The target is a TIGR04076 family protein from Archaea, and the sequence shown may be only one of its domains. The binder is a nanobody, a single antibody domain that reaches its target mainly through three loops, CDR1 to CDR3. Residues are numbered sequentially along each chain, not by an antibody scheme.

Target sequence: MDMAKYKVTIEVIDILGEGNCSMEQKVGDSYSYPEDRGKMCPSSFYVLYPWIMVMLSGGSFTEEGDGSDFMTTGCPDYLHQVVYRISRREVDE

Starting nanobody: DVQLQASGGGSVQAGGSLRLSCVASQNLSSNWVLGWYRQVPGSQRERVALIFKDRIYYAGSVEGRFTISRDNAKNSIYLQMNNLKPEDSAVYYCRADREGEYWGQGTQVTVSS

Structure prediction before any mutation:
């Protein structure tokens, strides 16, 4: 069977507003799914999980050039919104 | 890859204004993190202003004096800087981030008292 597999990486690329994320995440922090489950902010993981599943399944984002292997989105914490880049790469094995 | 070309810096007296421009080599859609940062020698680069989707953030030290904006038709980001102070003197860098982080080459702003 010739099936594509993907690795998904989530990177903190900014934190909006004043102060730090309540989970002490900082710009430059990076997480691999599924290896780093539980290491990122739980609220972020909850809202990112559908996007992670789209990435893992080989799905595409078509709005404004987001049909590629990456996207940006933010966590639900309006006061200290963490901005993530979610990206995937095809892996062998 | 995206190249960013920053311009509009210069020397002004305190109280003056400058408008910085940053032109991208390709379209900057709504999903880009776009911003202006500044750095003085010996210090870390600090965020001055940022746009992400419909949200705009300013550093407290520039709020009310600086305005960030974008023009998608021209692939450009701007920073209007009013009521400039000597402590605003720095090299200003534009940033665009989506599939990767891209920086302009910097433009010097010097504010004399």

Every effect described here is read from an interface score that a structure prediction model computes; the structures are computed too, and nothing is measured. Whether any of these designs really binds is unknown.

In the starting model, the nanobody lies across target strands containing Ile13 to Leu16, Phe70 to Gly74 and Gln81 to Arg85, and the loops beside them. From CDR1, Asn31 hydrogen-bonds to target Asp66. From CDR2, Phe52 packs on Thr72, Thr73 and Val83, while Arg55 and Tyr57 cover Tyr78, Leu16 and Gly17. CDR3 is highly charged: Arg95 pairs with Asp14, Asp97 with Arg85, and Arg98 with Asp66. Arg47, in the framework, also pairs with Asp14.

Each design below changes the baseline, meaning the best design so far.

## Design 1: Arg98→His

The mutation falls in CDR3. Arg98 forms a salt bridge with target Asp66, packs on Phe70 and makes a backbone hydrogen bond to Arg85. The histidine design ranks higher and becomes the baseline. His98 keeps the backbone bond, hydrogen-bonds to Asp66 and packs on Asp66, Phe70 and Thr72. A compact aromatic ring probably suits this mixed polar and greasy patch.

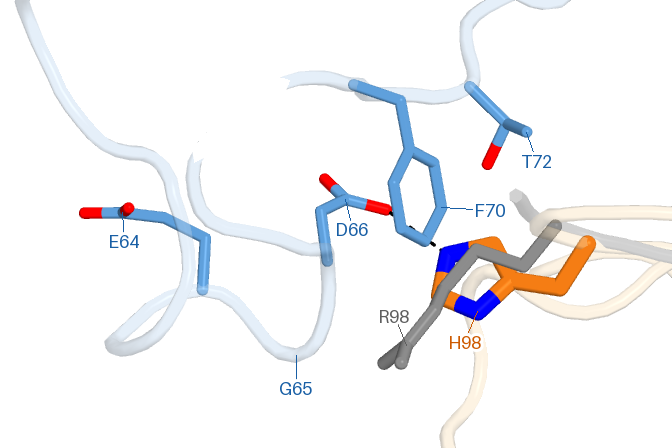
Arg98→His beside target residues Asp66, Phe70 and Thr72, with the old side chain in gray, the new one in orange and the target in blue. Throughout, dashed lines are the polar contacts of just the one model drawn; a bond that most other predictions lack is treated as absent in the text.

## Design 2: His98→Tyr

The same position now changes from histidine, with the contacts just described, to the larger tyrosine. Predicted affinity is essentially unchanged, and the baseline stays. Tyr98 gives up Asp66 for a hydrogen bond to Ser68 and another to the backbone of Phe70, and it packs on Phe70 and Met71. Asn31 also loses its contacts with Asp66, so gains and losses may roughly cancel.

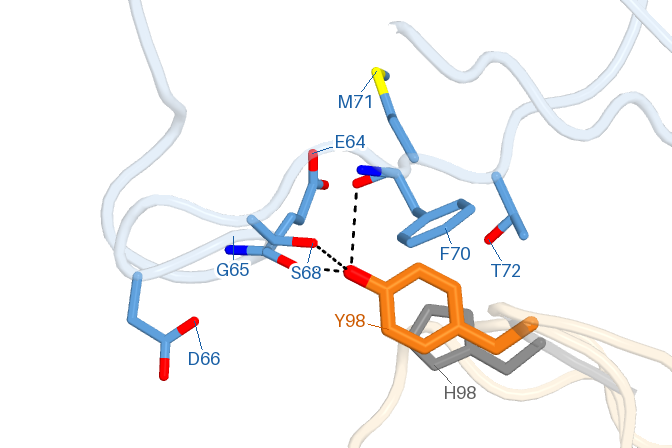
His98→Tyr beside target residues Asp66, Ser68, Phe70 and Met71.

## Design 3: Asp97→Tyr

Asp97, in CDR3, packs on target Ile13 and forms a salt bridge with Arg85. Replacing it with tyrosine is predicted to weaken binding greatly, so the baseline stands. The model no longer places the nanobody with confidence, leaving no new contacts to read. Tyrosine is much bulkier and cannot replace the lost negative charge, which may be why.

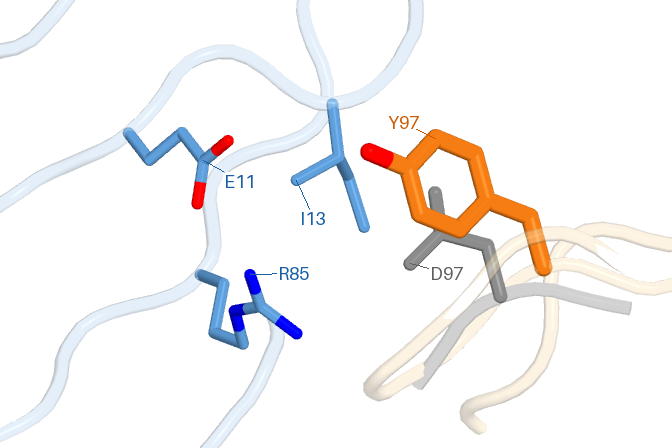
Asp97→Tyr beside target residues Ile13 and Arg85.

## Design 4: Arg55→Lys with Arg95→Pro

Two mutations come together. In CDR2, Arg55 packs on target Leu16 and Tyr78 and hydrogen-bonds to Gln81 and the backbone of Tyr78. In CDR3, Arg95 pairs with Asp14 and bonds to the backbone of Ile13. The double mutant ranks far lower and is not carried forward; its binding pose is uncertain. Proline cannot form a salt bridge with Asp14, a likely cost, but the two effects are not separated.

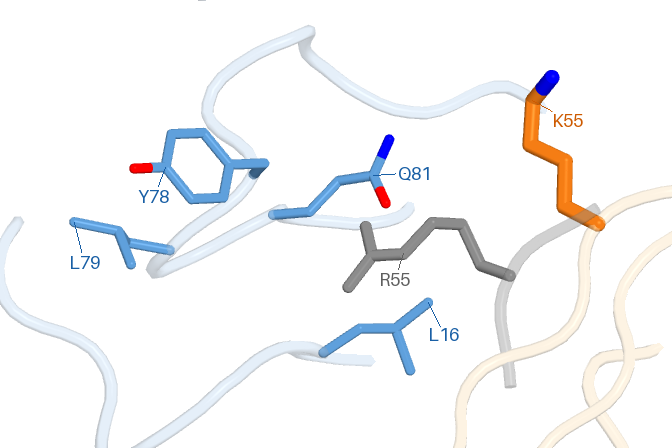
Arg55→Lys, from the design that also carries Arg95→Pro, beside target residues Leu16, Tyr78 and Gln81.

## Design 5: Asn31→Leu

Asn31 sits in CDR1. Its side chain hydrogen-bonds to target Asp66 and the backbone of Glu64, and its own backbone bonds to Thr72. With leucine here, predicted affinity decreases, and the baseline is kept. The pose is no longer reliable. Leucine is similar in size but has no polar group to offer Asp66, which probably matters.

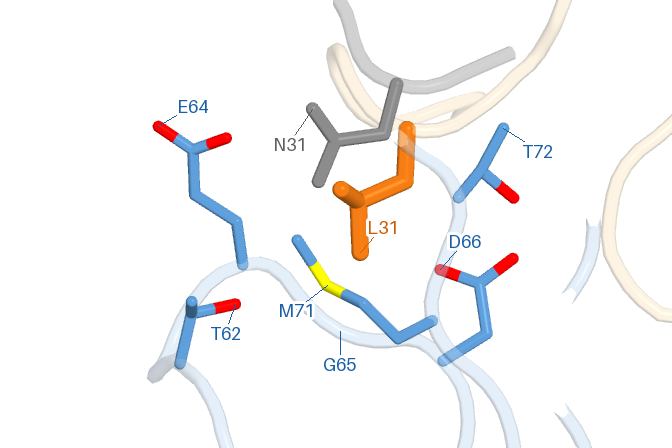
Asn31→Leu beside target residues Glu64, Asp66 and Thr72.

## Design 6: Asn31→Ala

The same asparagine, with the same contacts, is now cut back to alanine. This design ranks far lower, a larger drop than with leucine, and the baseline remains. Again the model settles on no dependable arrangement. Alanine loses the polar group and most of the side chain's bulk as well.

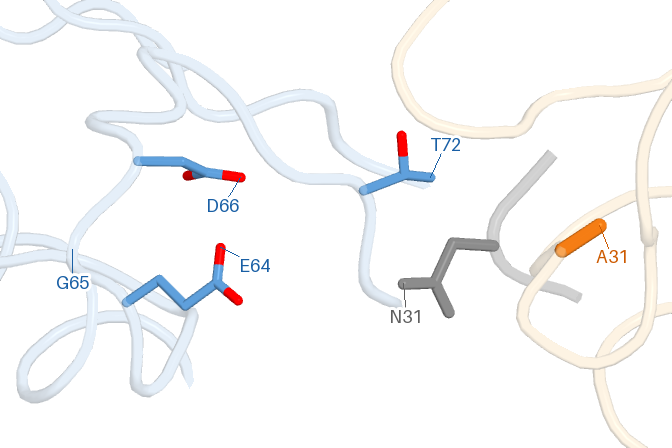
Asn31→Ala beside target residues Glu64, Asp66 and Thr72.

## Design 7: Arg55→Asn with Arg95→Lys

Both arginines of design 4 change again, to different residues. Arg55 still covers Leu16, Tyr78 and Gln81, and Arg95 still holds Asp14 and the backbone of Ile13. This pair is predicted to strengthen binding and becomes the baseline. Asn55 retains every contact listed for Arg55. Lys95 keeps the salt bridge with Asp14 but not the bond to Ile13, and Arg47 loses its own salt bridge with Asp14. The contacts alone do not explain the gain, nor show which mutation brings it.

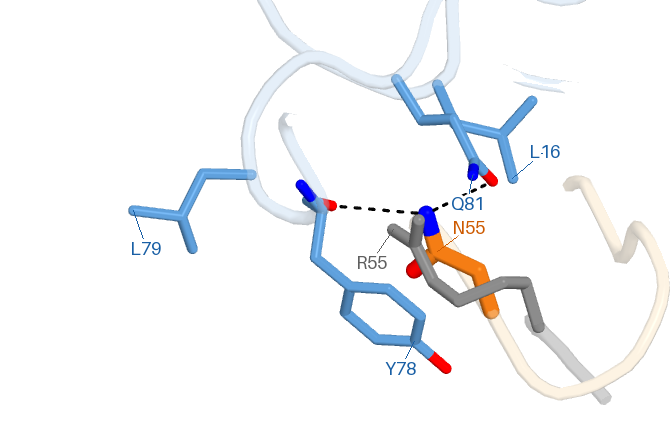
Arg55→Asn, from the design that also carries Arg95→Lys, beside target residues Leu16, Tyr78 and Gln81.

## Design 8: Phe52→Val

Phe52, in CDR2, packs on target Leu16, Thr72, Thr73 and Val83. Valine in its place sends the predicted affinity down sharply, and the baseline does not change. No trustworthy pose emerges. Valine is greasy too, but smaller and without a ring, so it probably covers less of this surface.

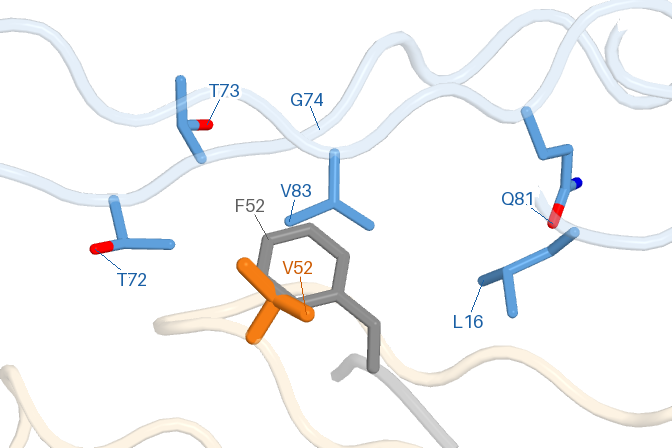
Phe52→Val beside target residues Leu16, Thr72, Thr73 and Val83.

## Design 9: Tyr57→His

Tyr57, also in CDR2, packs on target Leu16, Gly17 and Glu18 and hydrogen-bonds to Glu18. The histidine version is predicted to bind much more weakly, so it is set aside. Its placement on the target is unclear. Histidine is aromatic and polar, but its ring is smaller and less greasy, perhaps a poorer cover for Leu16.

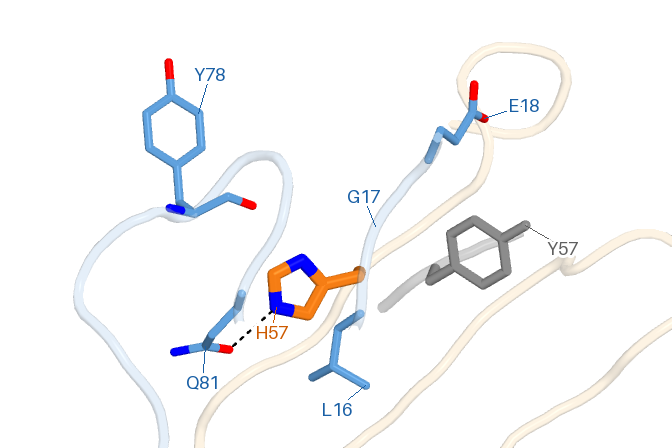
Tyr57→His beside target residues Leu16, Gly17 and Glu18.

## Design 10: Ser29→Lys

Ser29, in CDR1, makes one side-chain hydrogen bond, to the backbone of target Gly65. Changed to lysine, the design ranks far lower and the baseline holds. The model loses confidence in the whole arrangement. Charge does not explain this, since acidic Glu64 and Asp66 flank Gly65; the much longer side chain may simply not fit.

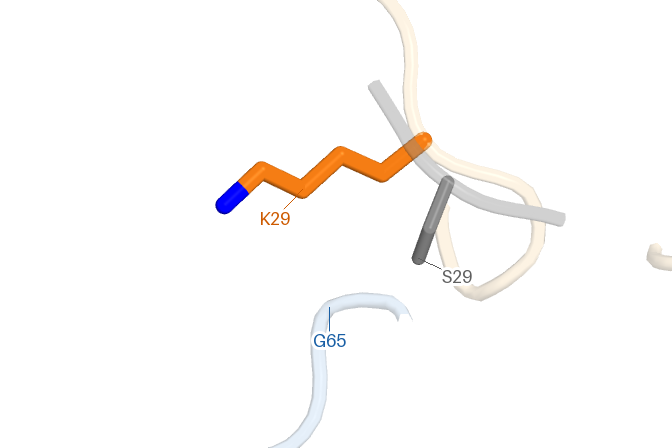
Ser29→Lys beside target residue Gly65.

## Design 11: Phe52→Tyr with Tyr57→Arg

Two CDR2 aromatics change at once: Phe52, packed against Leu16, Thr72, Thr73 and Val83, and Tyr57, which covers Leu16, Gly17 and Glu18. Predicted affinity decreases greatly, and the baseline survives. No clear pose remains. Arginine could in principle pair with Glu18, but it gives up the aromatic ring. Which mutation does the damage is unresolved.

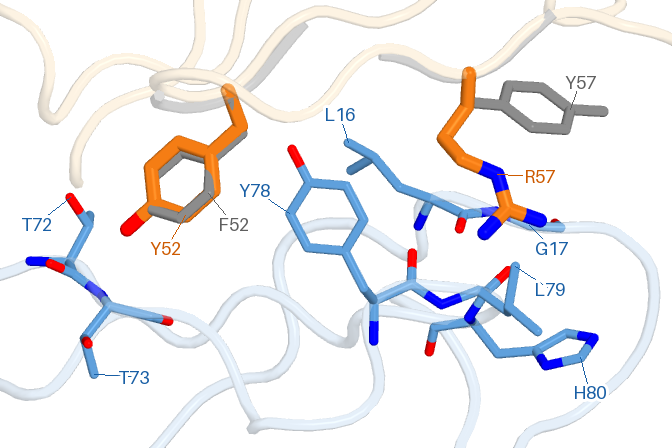
Phe52→Tyr and Tyr57→Arg, laid onto the earlier design's pose, near target residues Leu16, Gly17, Thr72 and Thr73.

## Design 12: Ser29→Gln with Asn55→Phe

Ser29 bonds to the backbone of Gly65, while Asn55 packs on Leu16 and Tyr78 and hydrogen-bonds to Gln81 and the backbone of Tyr78. Together, the glutamine and phenylalanine are predicted to weaken binding severely, and the baseline is retained. The interface is not confidently modelled. Phenylalanine cannot make Asn55's side-chain hydrogen bonds, but glutamine may contribute to the loss too.

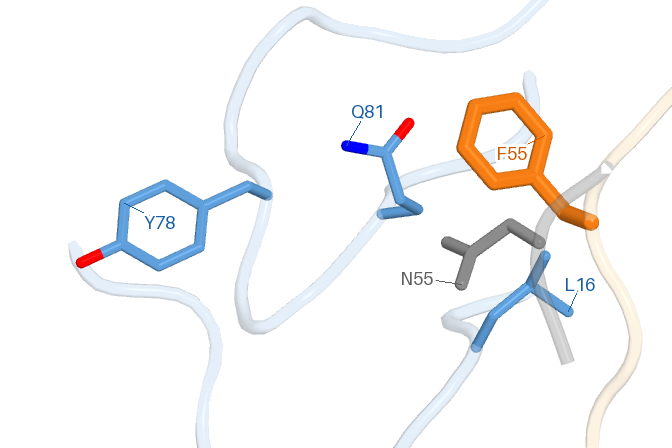
Asn55→Phe, from the design that also carries Ser29→Gln, beside target residues Leu16, Tyr78 and Gln81.

## Design 13: Asn55→Asp with His98→Tyr

Asn55 holds Tyr78 and Gln81, and His98 holds Asp66, Phe70 and Thr72. With both replaced, the design ranks far lower and goes no further. Its pose is uncertain. Tyr98 alone is almost neutral in design 2, so the new negative charge at position 55 is the likelier problem, though the baseline has changed since then.

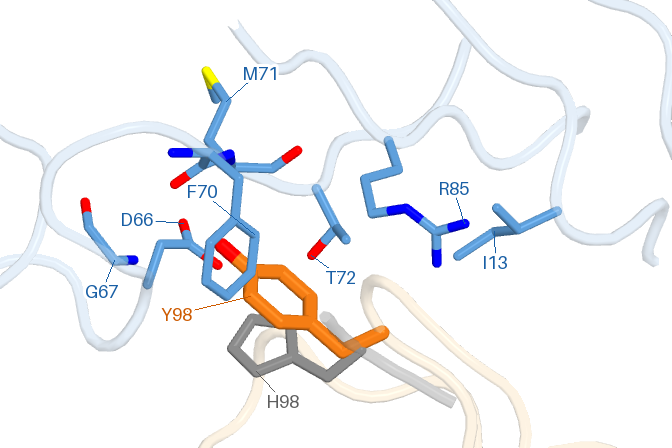
His98→Tyr, from the design that also carries Asn55→Asp, laid onto the earlier design's pose near target residues Asp66, Phe70 and Thr72.

## Design 14: Phe52→His with Gly100→Ala

Phe52 packs on Leu16, Thr72, Thr73 and Val83; Gly100, in CDR3, makes only slight contact with Arg85. This pair brings a large drop in predicted affinity, and the baseline stays put. The model offers no firm pose. Histidine is smaller and more polar than phenylalanine, a plausible cause given Phe52's greater contact, but the alanine is not tested alone.

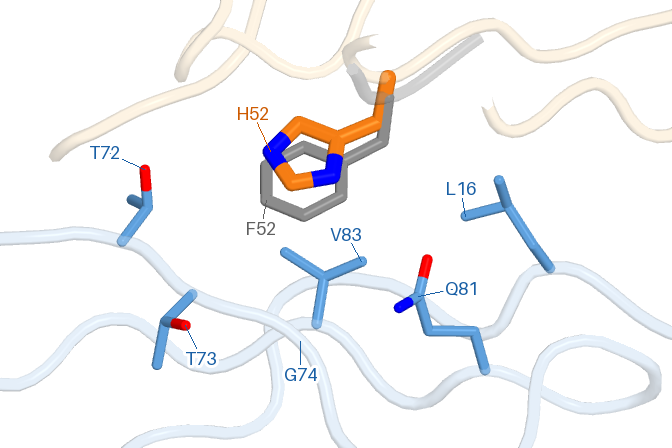
Phe52→His, from the design that also carries Gly100→Ala, laid onto the earlier design's pose near target residues Leu16, Thr72, Thr73 and Val83.

## Design 15: Asn31→Asp with Asp54→Gly

Asn31 bonds to Asp66, Thr72 and the backbone of Glu64, whereas Asp54, in CDR2, only grazes Tyr78. The combination is predicted to weaken binding strongly, leaving the baseline as it was. Confidence in the pose disappears. Aspartate puts a negative charge near acidic Glu64 and Asp66, so repulsion is likely, although the glycine's share is unknown.

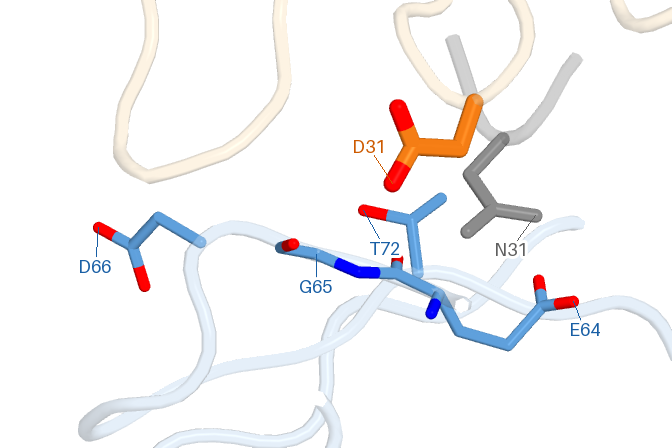
Asn31→Asp, from the design that also carries Asp54→Gly, beside target residues Glu64, Asp66 and Thr72.

## Design 16: Asp97→Asn

Position 97 changes again, this time to asparagine. Asp97 packs on Ile13 and forms a salt bridge with Arg85. The new design ranks far higher and becomes the baseline. The salt bridge goes, but Asn97 still packs on Ile13 and hydrogen-bonds to its backbone and to Asp14. Asparagine is nearly the same size as aspartate without its negative charge, which probably sits better beside Asp14.

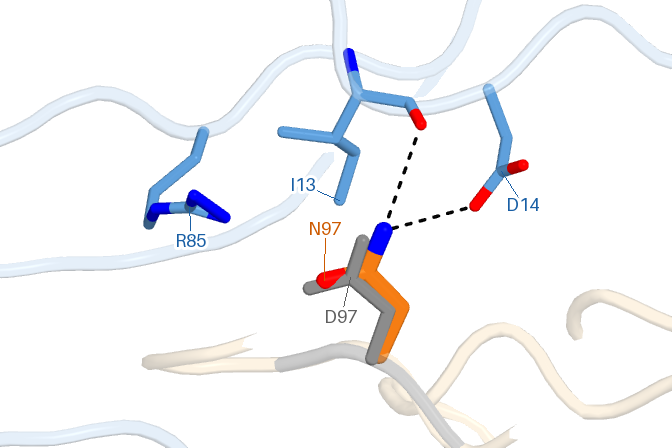
Asp97→Asn beside target residues Ile13, Asp14 and Arg85.

## Design 17: Val33→Pro with Asn97→Tyr

Val33, in CDR1, packs on Asp14 and Val83, and Asn97 has the contacts just gained with Ile13 and Asp14. Changing both makes the predicted affinity fall steeply, and the baseline is unchanged. The pose cannot be trusted. Tyrosine also does badly at position 97 in design 3, so its bulk is a likely factor; proline's effect is not isolated.

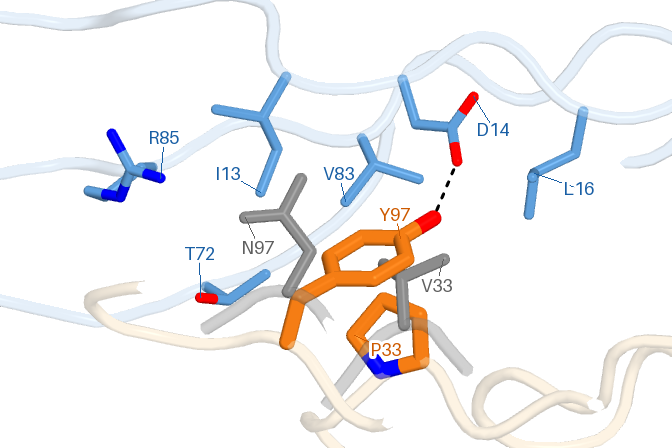
Val33→Pro and Asn97→Tyr beside target residues Ile13, Asp14 and Val83.

## Design 18: Phe52→Ile with Glu99→Arg

Phe52 keeps its packing on Leu16, Thr72, Thr73 and Val83. Glu99, in CDR3, packs on Phe70 and makes a backbone bond to Arg85, but lies close to Asp69, which has the same charge. The double mutant ranks far lower, so the baseline stands. No credible pose is found. Isoleucine, like valine, lacks the aromatic ring, a probable loss. Arginine might be expected to ease the clash with Asp69, yet any such benefit does not show.

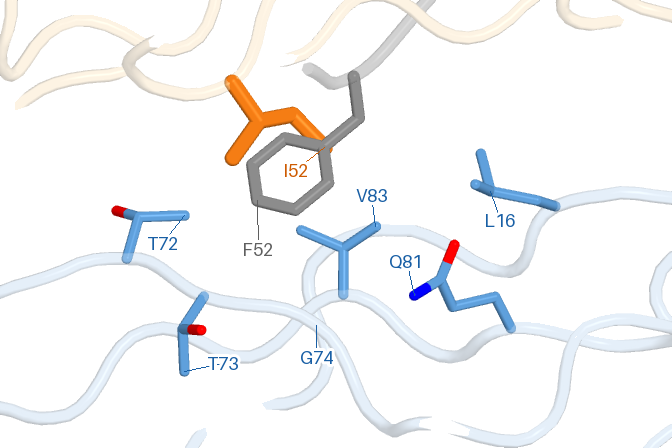
Phe52→Ile, from the design that also carries Glu99→Arg, beside target residues Leu16, Thr72, Thr73 and Val83.

## The final design and what the target wants

The best design overall is the one from design 16. It carries Arg55→Asn, Arg95→Lys, Asp97→Asn and Arg98→His, and it ranks far higher than the starting nanobody, with a moderately confident predicted interface.

Final nanobody: DVQLQASGGGSVQAGGSLRLSCVASQNLSSNWVLGWYRQVPGSQRERVALIFKDNIYYAGSVEGRFTISRDNAKNSIYLQMNNLKPEDSAVYYCKANHEGEYWGQGTQVTVSS

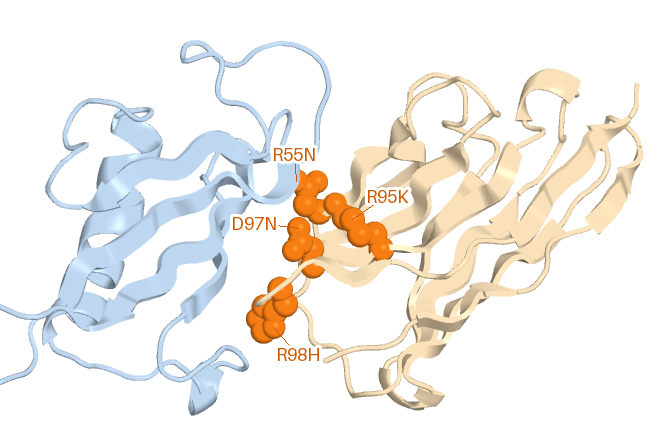
The whole final complex, with the target in pale blue, the nanobody in pale orange and the side chains that differ from the start as orange spheres.

The predictions favor a binder that matches the target's acidic patches with neutral polar or positive groups and covers its greasy strands with aromatic rings.

At position 31, facing Glu64 and Asp66, asparagine is the best residue tried: leucine and alanine both lose, and aspartate loses in company with another mutation. Position 29, beside Gly65, favors small serine over long lysine.

Position 52 favors phenylalanine against Leu16, Thr72, Thr73 and Val83. Valine fails alone, while isoleucine, histidine and tyrosine fail only in pairs, so the case against them is weaker. Position 57 favors tyrosine over histidine. At position 55, asparagine serves Tyr78 and Gln81 well, but every mutation there is paired with another.

In CDR3, position 97 gives the clearest lesson: asparagine, compact and neutral, is strongly preferred to aspartate beside Ile13 and Asp14, and bulky tyrosine is best avoided. Position 98 favors histidine over arginine near Asp66 and Phe70, with tyrosine about equal when tested alone. At position 95, a positive residue that can pair with Asp14 looks sensible, though its effect is never isolated.